# Interface changes in a nanobody against stringent starvation protein A

The target is a stringent starvation protein A homolog from Pseudomonadota. The site combines several strands, a short helical stretch and neighboring loops, and exposes both hydrophobic side chains and backbone hydrogen-bonding groups.

Target sequence: MSLPILYSYWRSSASYRVRIALALKGIAYENHPISLINDEQKSTAYLAQNPQGFVPTFITATGEILTQSIAIIEYLEEIQPHPALLPTKAGKAAHCRAIAQIIACDIHPLNNLRVLKKLTRELCISDTAKNEWYAHWIYQGFTAIEALLPTILTDGPMSMGDTPGYLECFLIPQIYNAKRFNLDLSPYPILTQLYTVALNHSAIQAAHPDKQSDCPPK

Starting nanobody (VHH): QVQLQESGGGLVQAGGSLTLSCAVSGLTFSDYNMGWFRQAPGKEREFVAAIIAVVNPTYYTDSVKGRFTISRDNAKNTVFLQMNSLKPEDTAVYYCAANQGRPGSSLVDPDDYDYWGQGTQVTVSS

Predicted structure:
Amino acid sequence: MSLPILYSYWRSSASYRVRIALALKGIAYENHPISLINDEQKSTAYLAQNPQGFVPTFITATGEILTQSIAIIEYLEEIQPHPALLPTKAGKAAHCRAIAQIIACDIHPLNNLRVLKKLTRELCISDTAKNEWYAHWIYQGFTAIEALLPTILTDGPMSMGDTPGYLECFLIPQIYNAKRFNLDLSPYPILTQLYTVALNHSAIQAAHPDKQSDCPPK
Amino acid sequence: QVQLQESGGGLVQAGGSLTLSCAVSGLTFSDYNMGWFRQAPGKEREFVAAIIAVVNPTYYTDSVKGRFTISRDNAKNTVFLQMNSLKPEDTAVYYCAANQGRPGSSLVDPDDYDYWGQGTQVTVSS
Repeated sequence: MSLPILYSYWRSSASYRVRIALALKGIAYENHPISLINDEQKSTAYLAQNPQGFVPTFITATGEILTQSIAIIEYLEEIQPHPALLPTKAGKAAHCRAIAQIIACDIHPLNNLRVLKKLTRELCISDTAKNEWYAHWIYQGFTAIEALLPTILTDGPMSMGDTPGYLECFLIPQIYNAKRFNLDLSPYPILTQLYTVALNHSAIQAAHPDKQSDCPPK
Repeated sequence: QVQLQESGGGLVQAGGSLTLSCAVSGLTFSDYNMGWFRQAPGKEREFVAAIIAVVNPTYYTDSVKGRFTISRDNAKNTVFLQMNSLKPEDTAVYYCAANQGRPGSSLVDPDDYDYWGQGTQVTVSS
């Protein structure tokens, strides 16, 4: 069969999650950019594939159309168990998933561009209030994650010891967004150290938003 | 009133080439994934190739990859299958089909295609 297909946007947090997972698994794929700036996710053809109108959409090597970054990454772990993204001990794997879900369920959905636009354009909040909203949800989530990370980082600087795993698929993109928004991360030294180490890994580098074909020139 | 009409089938010697066309009417062609399937006598209908509406990526079954090329012309509402290096095993009725591409559906499963053409016979002699 042909290569799987990822419909993505270079700066999308959810797209970045899936790119990291694909790179960690060594799975080659075709990247097809969907411009969120130009609302390409709202076209009739795209909405048929992804009724929420979000990126990413993933088409598997067998032609199945999948949506939602958690579902796509769980699919990848199931079809190609090695290299593993999760520890074999069920409790530790559940803990990794729980931290990923703080990001995917409790931070990112509240801070996505579609929510910020609703706040400013329809609910008419100020830019200052929007910035405070954005920072608040990241700080709430990062405070909890910082407290939880020591129970996972027992065998090295990352969730799988010397390599990134499922947790980093979610955490690295969220930290990238926090840094892009100029948030002060000095209260989170464990989280910051994890980010610095993870950025040296070839899979994280290959997935980085700056390496994507739709990243604008600097 | 959706109609899919294949053409370009026929008899060809092994190693030869054919181009199949499928003219589509009654739907917004640019919104649909287009596929080619084939059915040899006594066998199940099998996936050959697909071209996806969103930015036109292509999929091929392994036995045709590198030999067959699917393409589309949205201005003419037509999908094409260029078949090169034909083998006797490629002998079949070839069907054009259209699929809206819903989540959970598969591009290779004929049950997930909404509209079908009548088929065109391709016969490859040795």

None of these binders has been made or assayed; all structures and outcomes are computed. Numbering is sequential along each chain and follows no antibody scheme.

In the starting binder, CDR2 rests on target I5, Y7, H32 and I59, while CDR3 hydrogen-bonds to the backbone of target T62, G63 and I65. All changes are made in the binder.

## Candidate 1: I52R

I52 in CDR2 grazes target I5, Y7, Q49 and I59. With arginine in its place, predicted affinity falls sharply, and the starting design is retained. No reliable binding pose emerges, probably because a long, charged side chain suits this largely hydrophobic patch poorly.

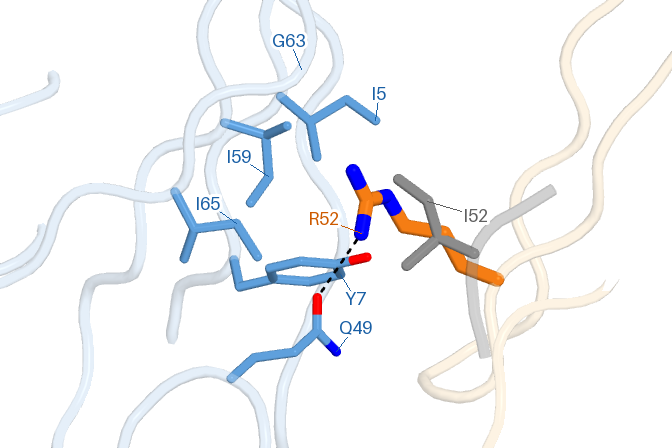
I52R near target I5, Y7, Q49 and I59, with the old side chain gray, the new one orange and target residues blue. Each close-up shows one of several predicted models, with close polar atoms joined by dashes; some don't hold up in repeat predictions, and the text doesn't count them.

## Candidate 2: G104Y+L107R

In CDR3, G104 pairs backbone to backbone with target I65, and L107 does so with target G63 while also packing against it. The pair of changes is computed to be strongly unfavorable and is dropped. The binder cannot be placed with confidence; either substitution could disturb the backbone pairing.

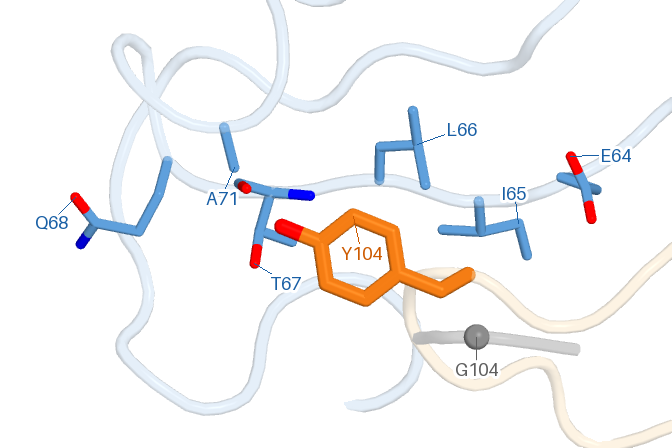
G104Y laid onto the earlier design's pose, near target E64, I65, L66 and T67.

## Candidate 3: I52V+V108T

I52 has only glancing contacts around target I59, and V108 in CDR3 rests against target T62. Predicted affinity rises, making this the best design so far. V52 packs against target I59, T108 hydrogen-bonds to the target T62 backbone, and binder S106 gains contact with target E64. A better-fitting valine, the added hydroxyl, or both may be responsible.

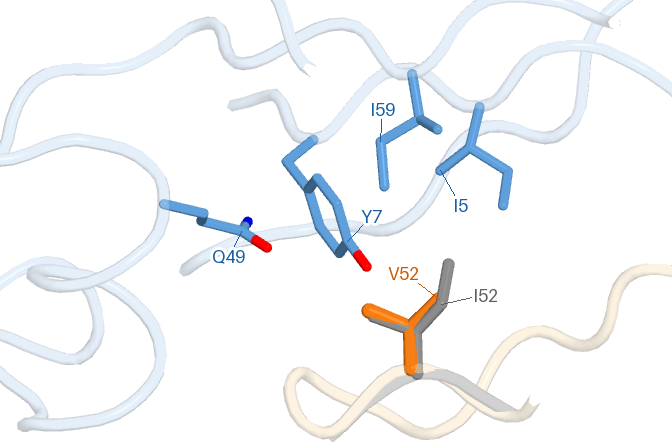
I52V among target I5, Y7, Q49 and I59.

## Candidate 4: P57L

P57 in CDR2 sits against target I5 and H32. Leucine is predicted to diminish binding greatly and is not kept. Its contacts are uncertain, but proline's compact ring may both fit this surface and hold the loop in shape.

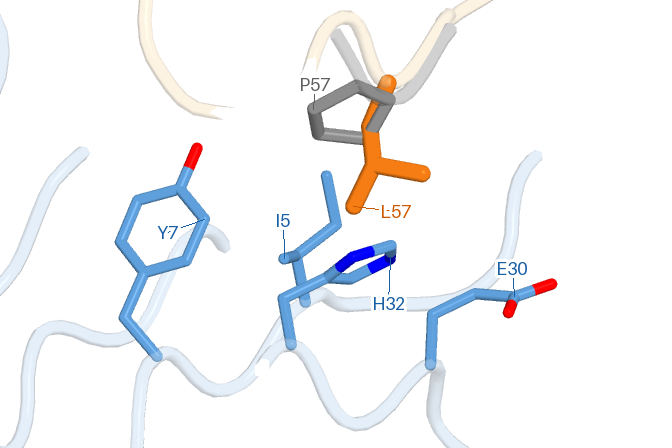
P57L beside target I5, Y7, E30 and H32.

## Candidate 5: D31N+G101N

D31 in CDR1 contacts target T44, while G101 in CDR3 skims target A48, Q49 and I65. By the score, this candidate is far inferior to the best design so far. No dependable complex is obtained, and the effect of losing a charge cannot be separated from that of losing a glycine.

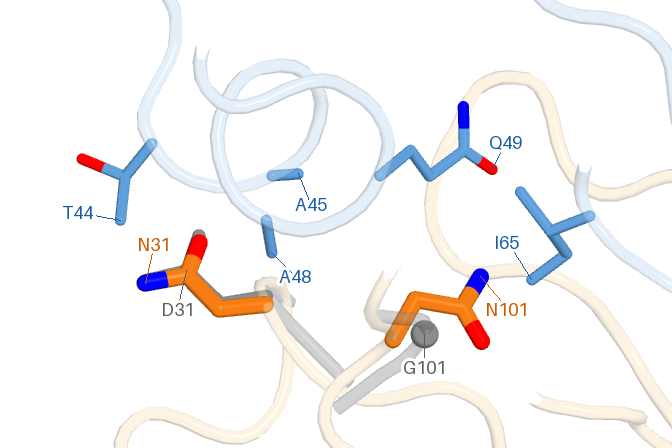
D31N+G101N near target T44, A45, A48 and Q49.

## Candidate 6: G101S

Here G101, lightly touching target A48, Q49 and I65, is changed alone. Predicted affinity falls steeply, so glycine stays. S101 packs against target A48 and Q49, and these added contacts do not explain the loss. The loop may need a backbone conformation that glycine adopts more easily.

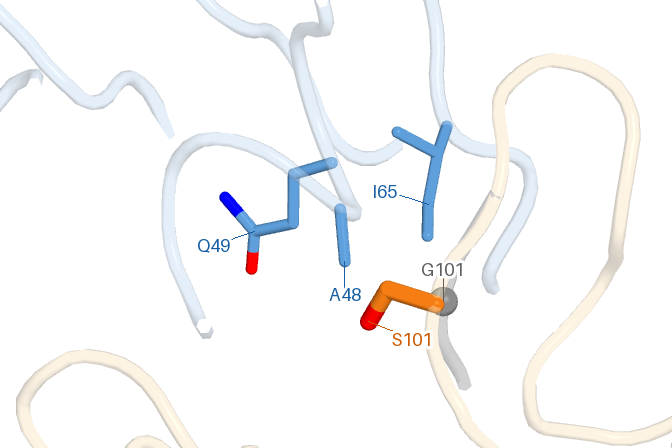
G101S beside target A48, Q49 and I65.

## Candidate 7: G101W+R102L

G101 and its CDR3 neighbor R102 both make marginal contact with target A48 and I65. Two hydrophobic replacements are computed to be highly unfavorable and are discarded. The pose is unresolved. Given the G101S result, removing the glycine could be enough to account for this.

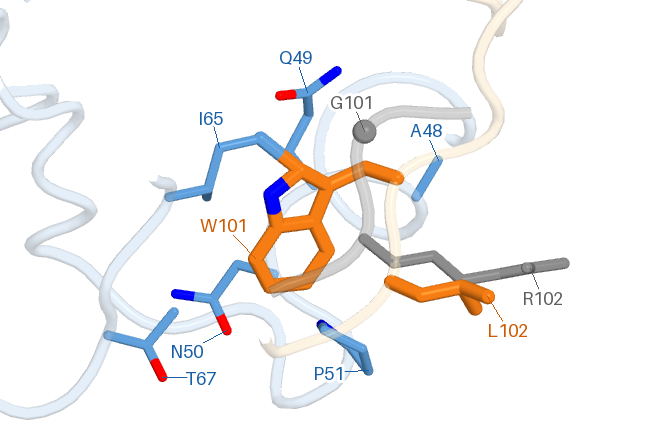
G101W+R102L near target A48, Q49, P51 and I65.

## Candidate 8: L107R

In the best design so far, L107 packs against target I59 and G63 and shares a backbone hydrogen bond with the latter. Arginine alone is predicted to diminish binding severely, and leucine is retained. No trustworthy pose results. A charge is probably poorly tolerated in this nonpolar contact, which could also explain candidate 2.

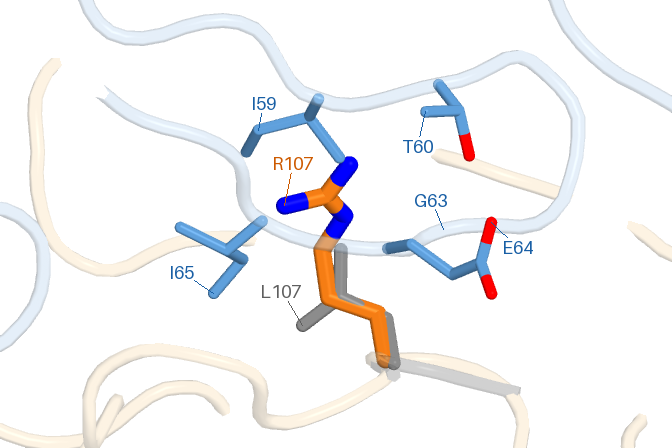
L107R laid onto the earlier design's pose, near target I59, G63 and I65.

## Candidate 9: A53W+S106N

A53 in CDR2 just reaches target A45; S106 in CDR3 hydrogen-bonds to the target T62 backbone and contacts target E64. The candidate is far inferior by the score and is set aside. Its placement is uncertain. Tryptophan may crowd the target helix, or asparagine may fail to reproduce serine's short hydrogen-bonding reach.

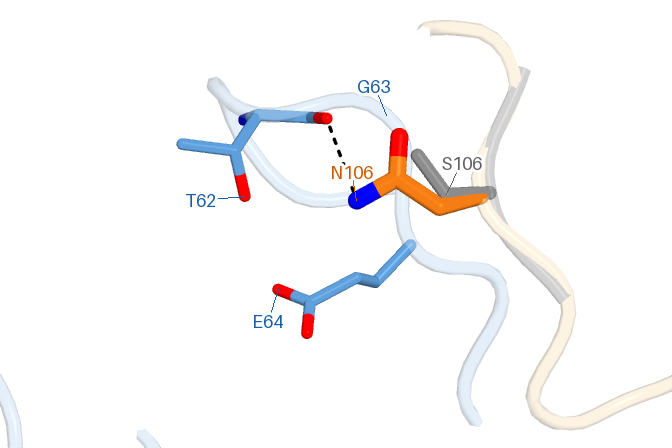
S106N beside target T62, G63 and E64.

## Candidate 10: G101K

Lysine replaces G101, which lies at the fringe of target A48, Q49 and I65. Predicted affinity falls by a wide margin, and the change is dropped. The model settles on no reliable pose. That two side chains as different as lysine and serine are both costly suggests that glycine itself matters.

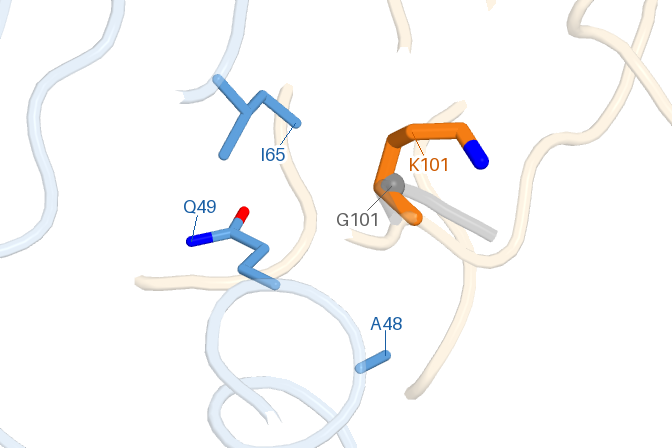
G101K near target A48, Q49 and I65.

## Candidate 11: G101L+R102Y

G101 and R102, both in light contact with target A48 and I65, become leucine and tyrosine. The combination is computed to be unfavorable and is not carried forward.

L101 forms a backbone hydrogen bond with target Q49 and packs against target I65. Y102 only brushes the surface, and binder P103 loses contact with target T67. The new contacts may partly offset the loss of glycine, since the penalty is smaller than for the earlier changes at 101.

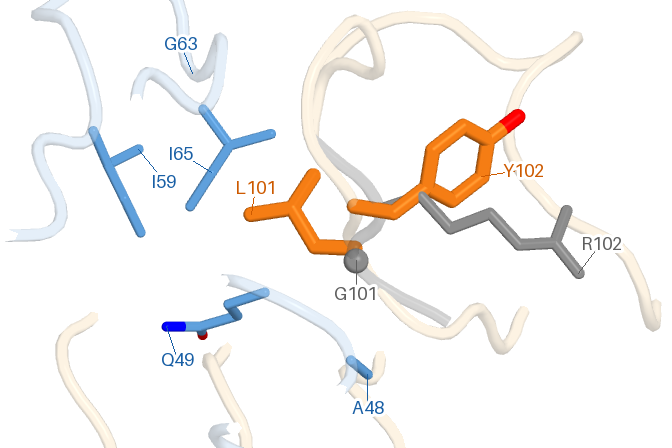
G101L+R102Y near target A48, Q49, I59 and I65.

## Candidate 12: V52I+S106V

V52, packed against target I59, reverts to isoleucine. S106, which bonds to the target T62 backbone and touches target E64, becomes valine. Together they are predicted to diminish binding markedly, and neither is kept.

I52 returns to glancing contacts, while V106 still touches target E64 but has no hydroxyl for the hydrogen bond. Either loss could contribute.

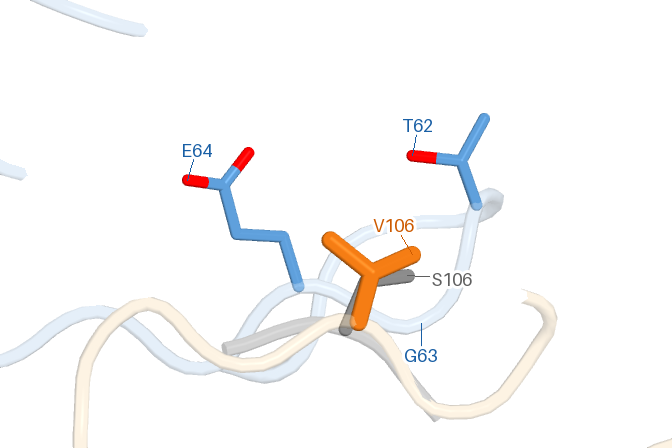
S106V beside target T62, G63 and E64.

## Candidate 13: V55N

V55 in CDR2 lies against target Y7 and H32. Asparagine is predicted to boost binding and joins the best design so far. N55 keeps the contact with target H32 and gives up target Y7, while binder Y59 gains packing against target A61. A polar amide may suit this position, although the contacts do not fully explain the gain.

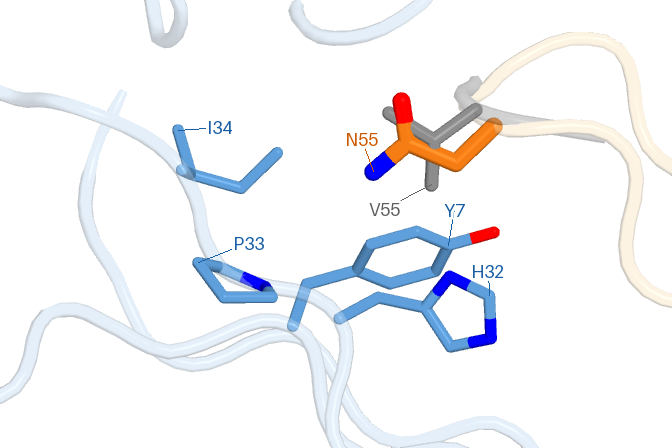
V55N near target Y7, H32, P33 and I34.

## Candidate 14: R102G+L107I

R102 scarcely reaches target A48 and I65, whereas L107 rests on target I59 and G63. This candidate is superior by the score, and both changes are carried forward.

The G102 backbone hydrogen-bonds to target Q49 and to the target A48 backbone. I107 keeps its packing and backbone bond with target G63 but no longer packs against target I59. Elsewhere, binder D31 gains hydrogen bonds to target T44 and A45, and binder N33 gains one to target Q49, which binder P103 ceases to pack against. Glycine may let CDR3 settle against the helix, but neither change is tested alone.

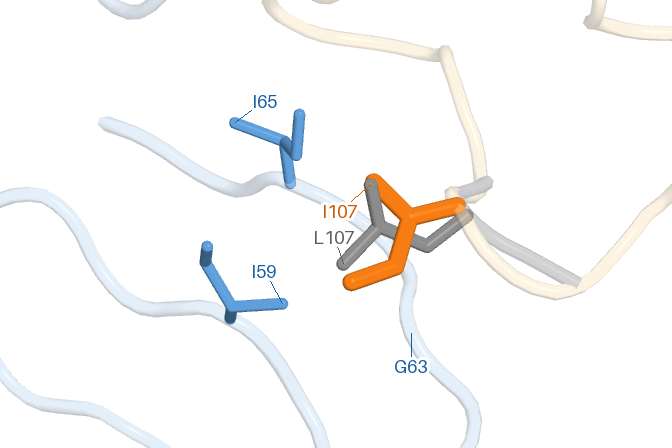
L107I beside target I59, G63 and I65.

## Candidate 15: P57L+G102Y

P57 contacts target I5 and H32, and G102 bonds through its backbone to target A48 and Q49. With both replaced, predicted affinity falls far below that of the best design so far. No credible pose is found. P57L was already costly alone, so the tyrosine's share is unknown.

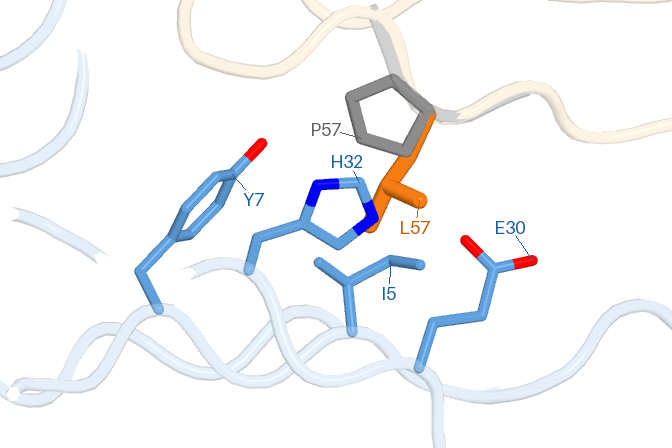
P57L laid onto the earlier design's pose, near target I5, Y7 and H32.

## Candidate 16: G101E+G102T

G101 grazes target A48, Q49 and I65, and G102 hydrogen-bonds to the first two. Replacing both glycines is computed to be strongly unfavorable, so they remain. The new contacts cannot be assigned reliably. Side chains here probably restrict the loop's path along the helix, although the change at 101 could suffice.

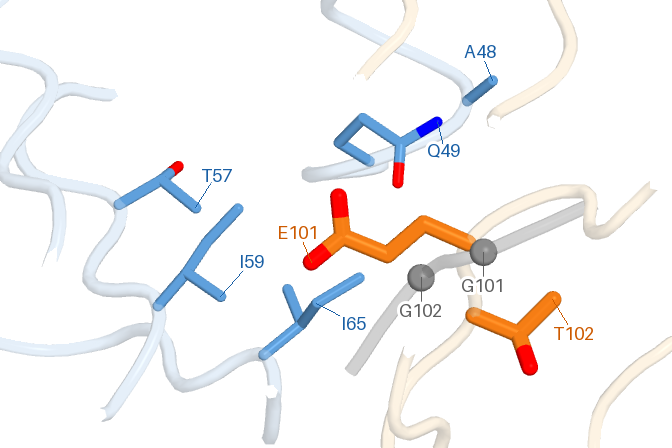
G101E+G102T laid onto the earlier design's pose, near target A48, Q49 and I65.

## Final design: I52V+V55N+R102G+L107I+V108T

The best design overall is candidate 14, which includes the changes from candidates 3 and 13. It is far superior to the start by the score, and its interface is predicted with confidence.

Final sequence: QVQLQESGGGLVQAGGSLTLSCAVSGLTFSDYNMGWFRQAPGKEREFVAAIVAVNNPTYYTDSVKGRFTISRDNAKNTVFLQMNSLKPEDTAVYYCAANQGGPGSSITDPDDYDYWGQGTQVTVSS

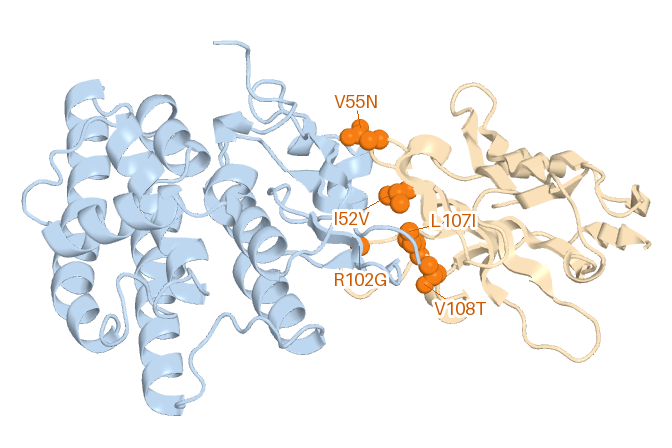
The final complex, with the target pale blue, the binder pale orange and side chains that differ from the start as orange spheres.

## What the predictions favor

The predictions favor a binder whose CDR3 pairs with exposed target backbone. Binder G104 and S105 bond to target I65, and binder I107 to target G63, while the small hydroxyl-bearing S106 and T108 engage target T62. Position 107 is best kept aliphatic.

On the target strands, CDR2 does best with compact nonpolar residues at 52 and 57, alongside binder V54 and the extensively packed Y59. Position 55 accepts asparagine, which in the final model bonds to the target P33 backbone. Binder framework residues Y60, D62 and K65 add hydrogen bonds to the target's N terminus.

At the target helix, the favored arrangement is glycine at binder 101 and 102. Target Q49 is engaged by binder N33 and the backbones of binder Q100 and G102, and target T44 and A45 by binder D31.

The clearest changes to avoid, each unfavorable alone in the predictions, are arginine at 52 or 107, leucine at 57, and serine or lysine at 101. Every candidate that replaces G101 loses predicted affinity, even when it gains contacts, so a sparsely contacting glycine is not necessarily space to fill.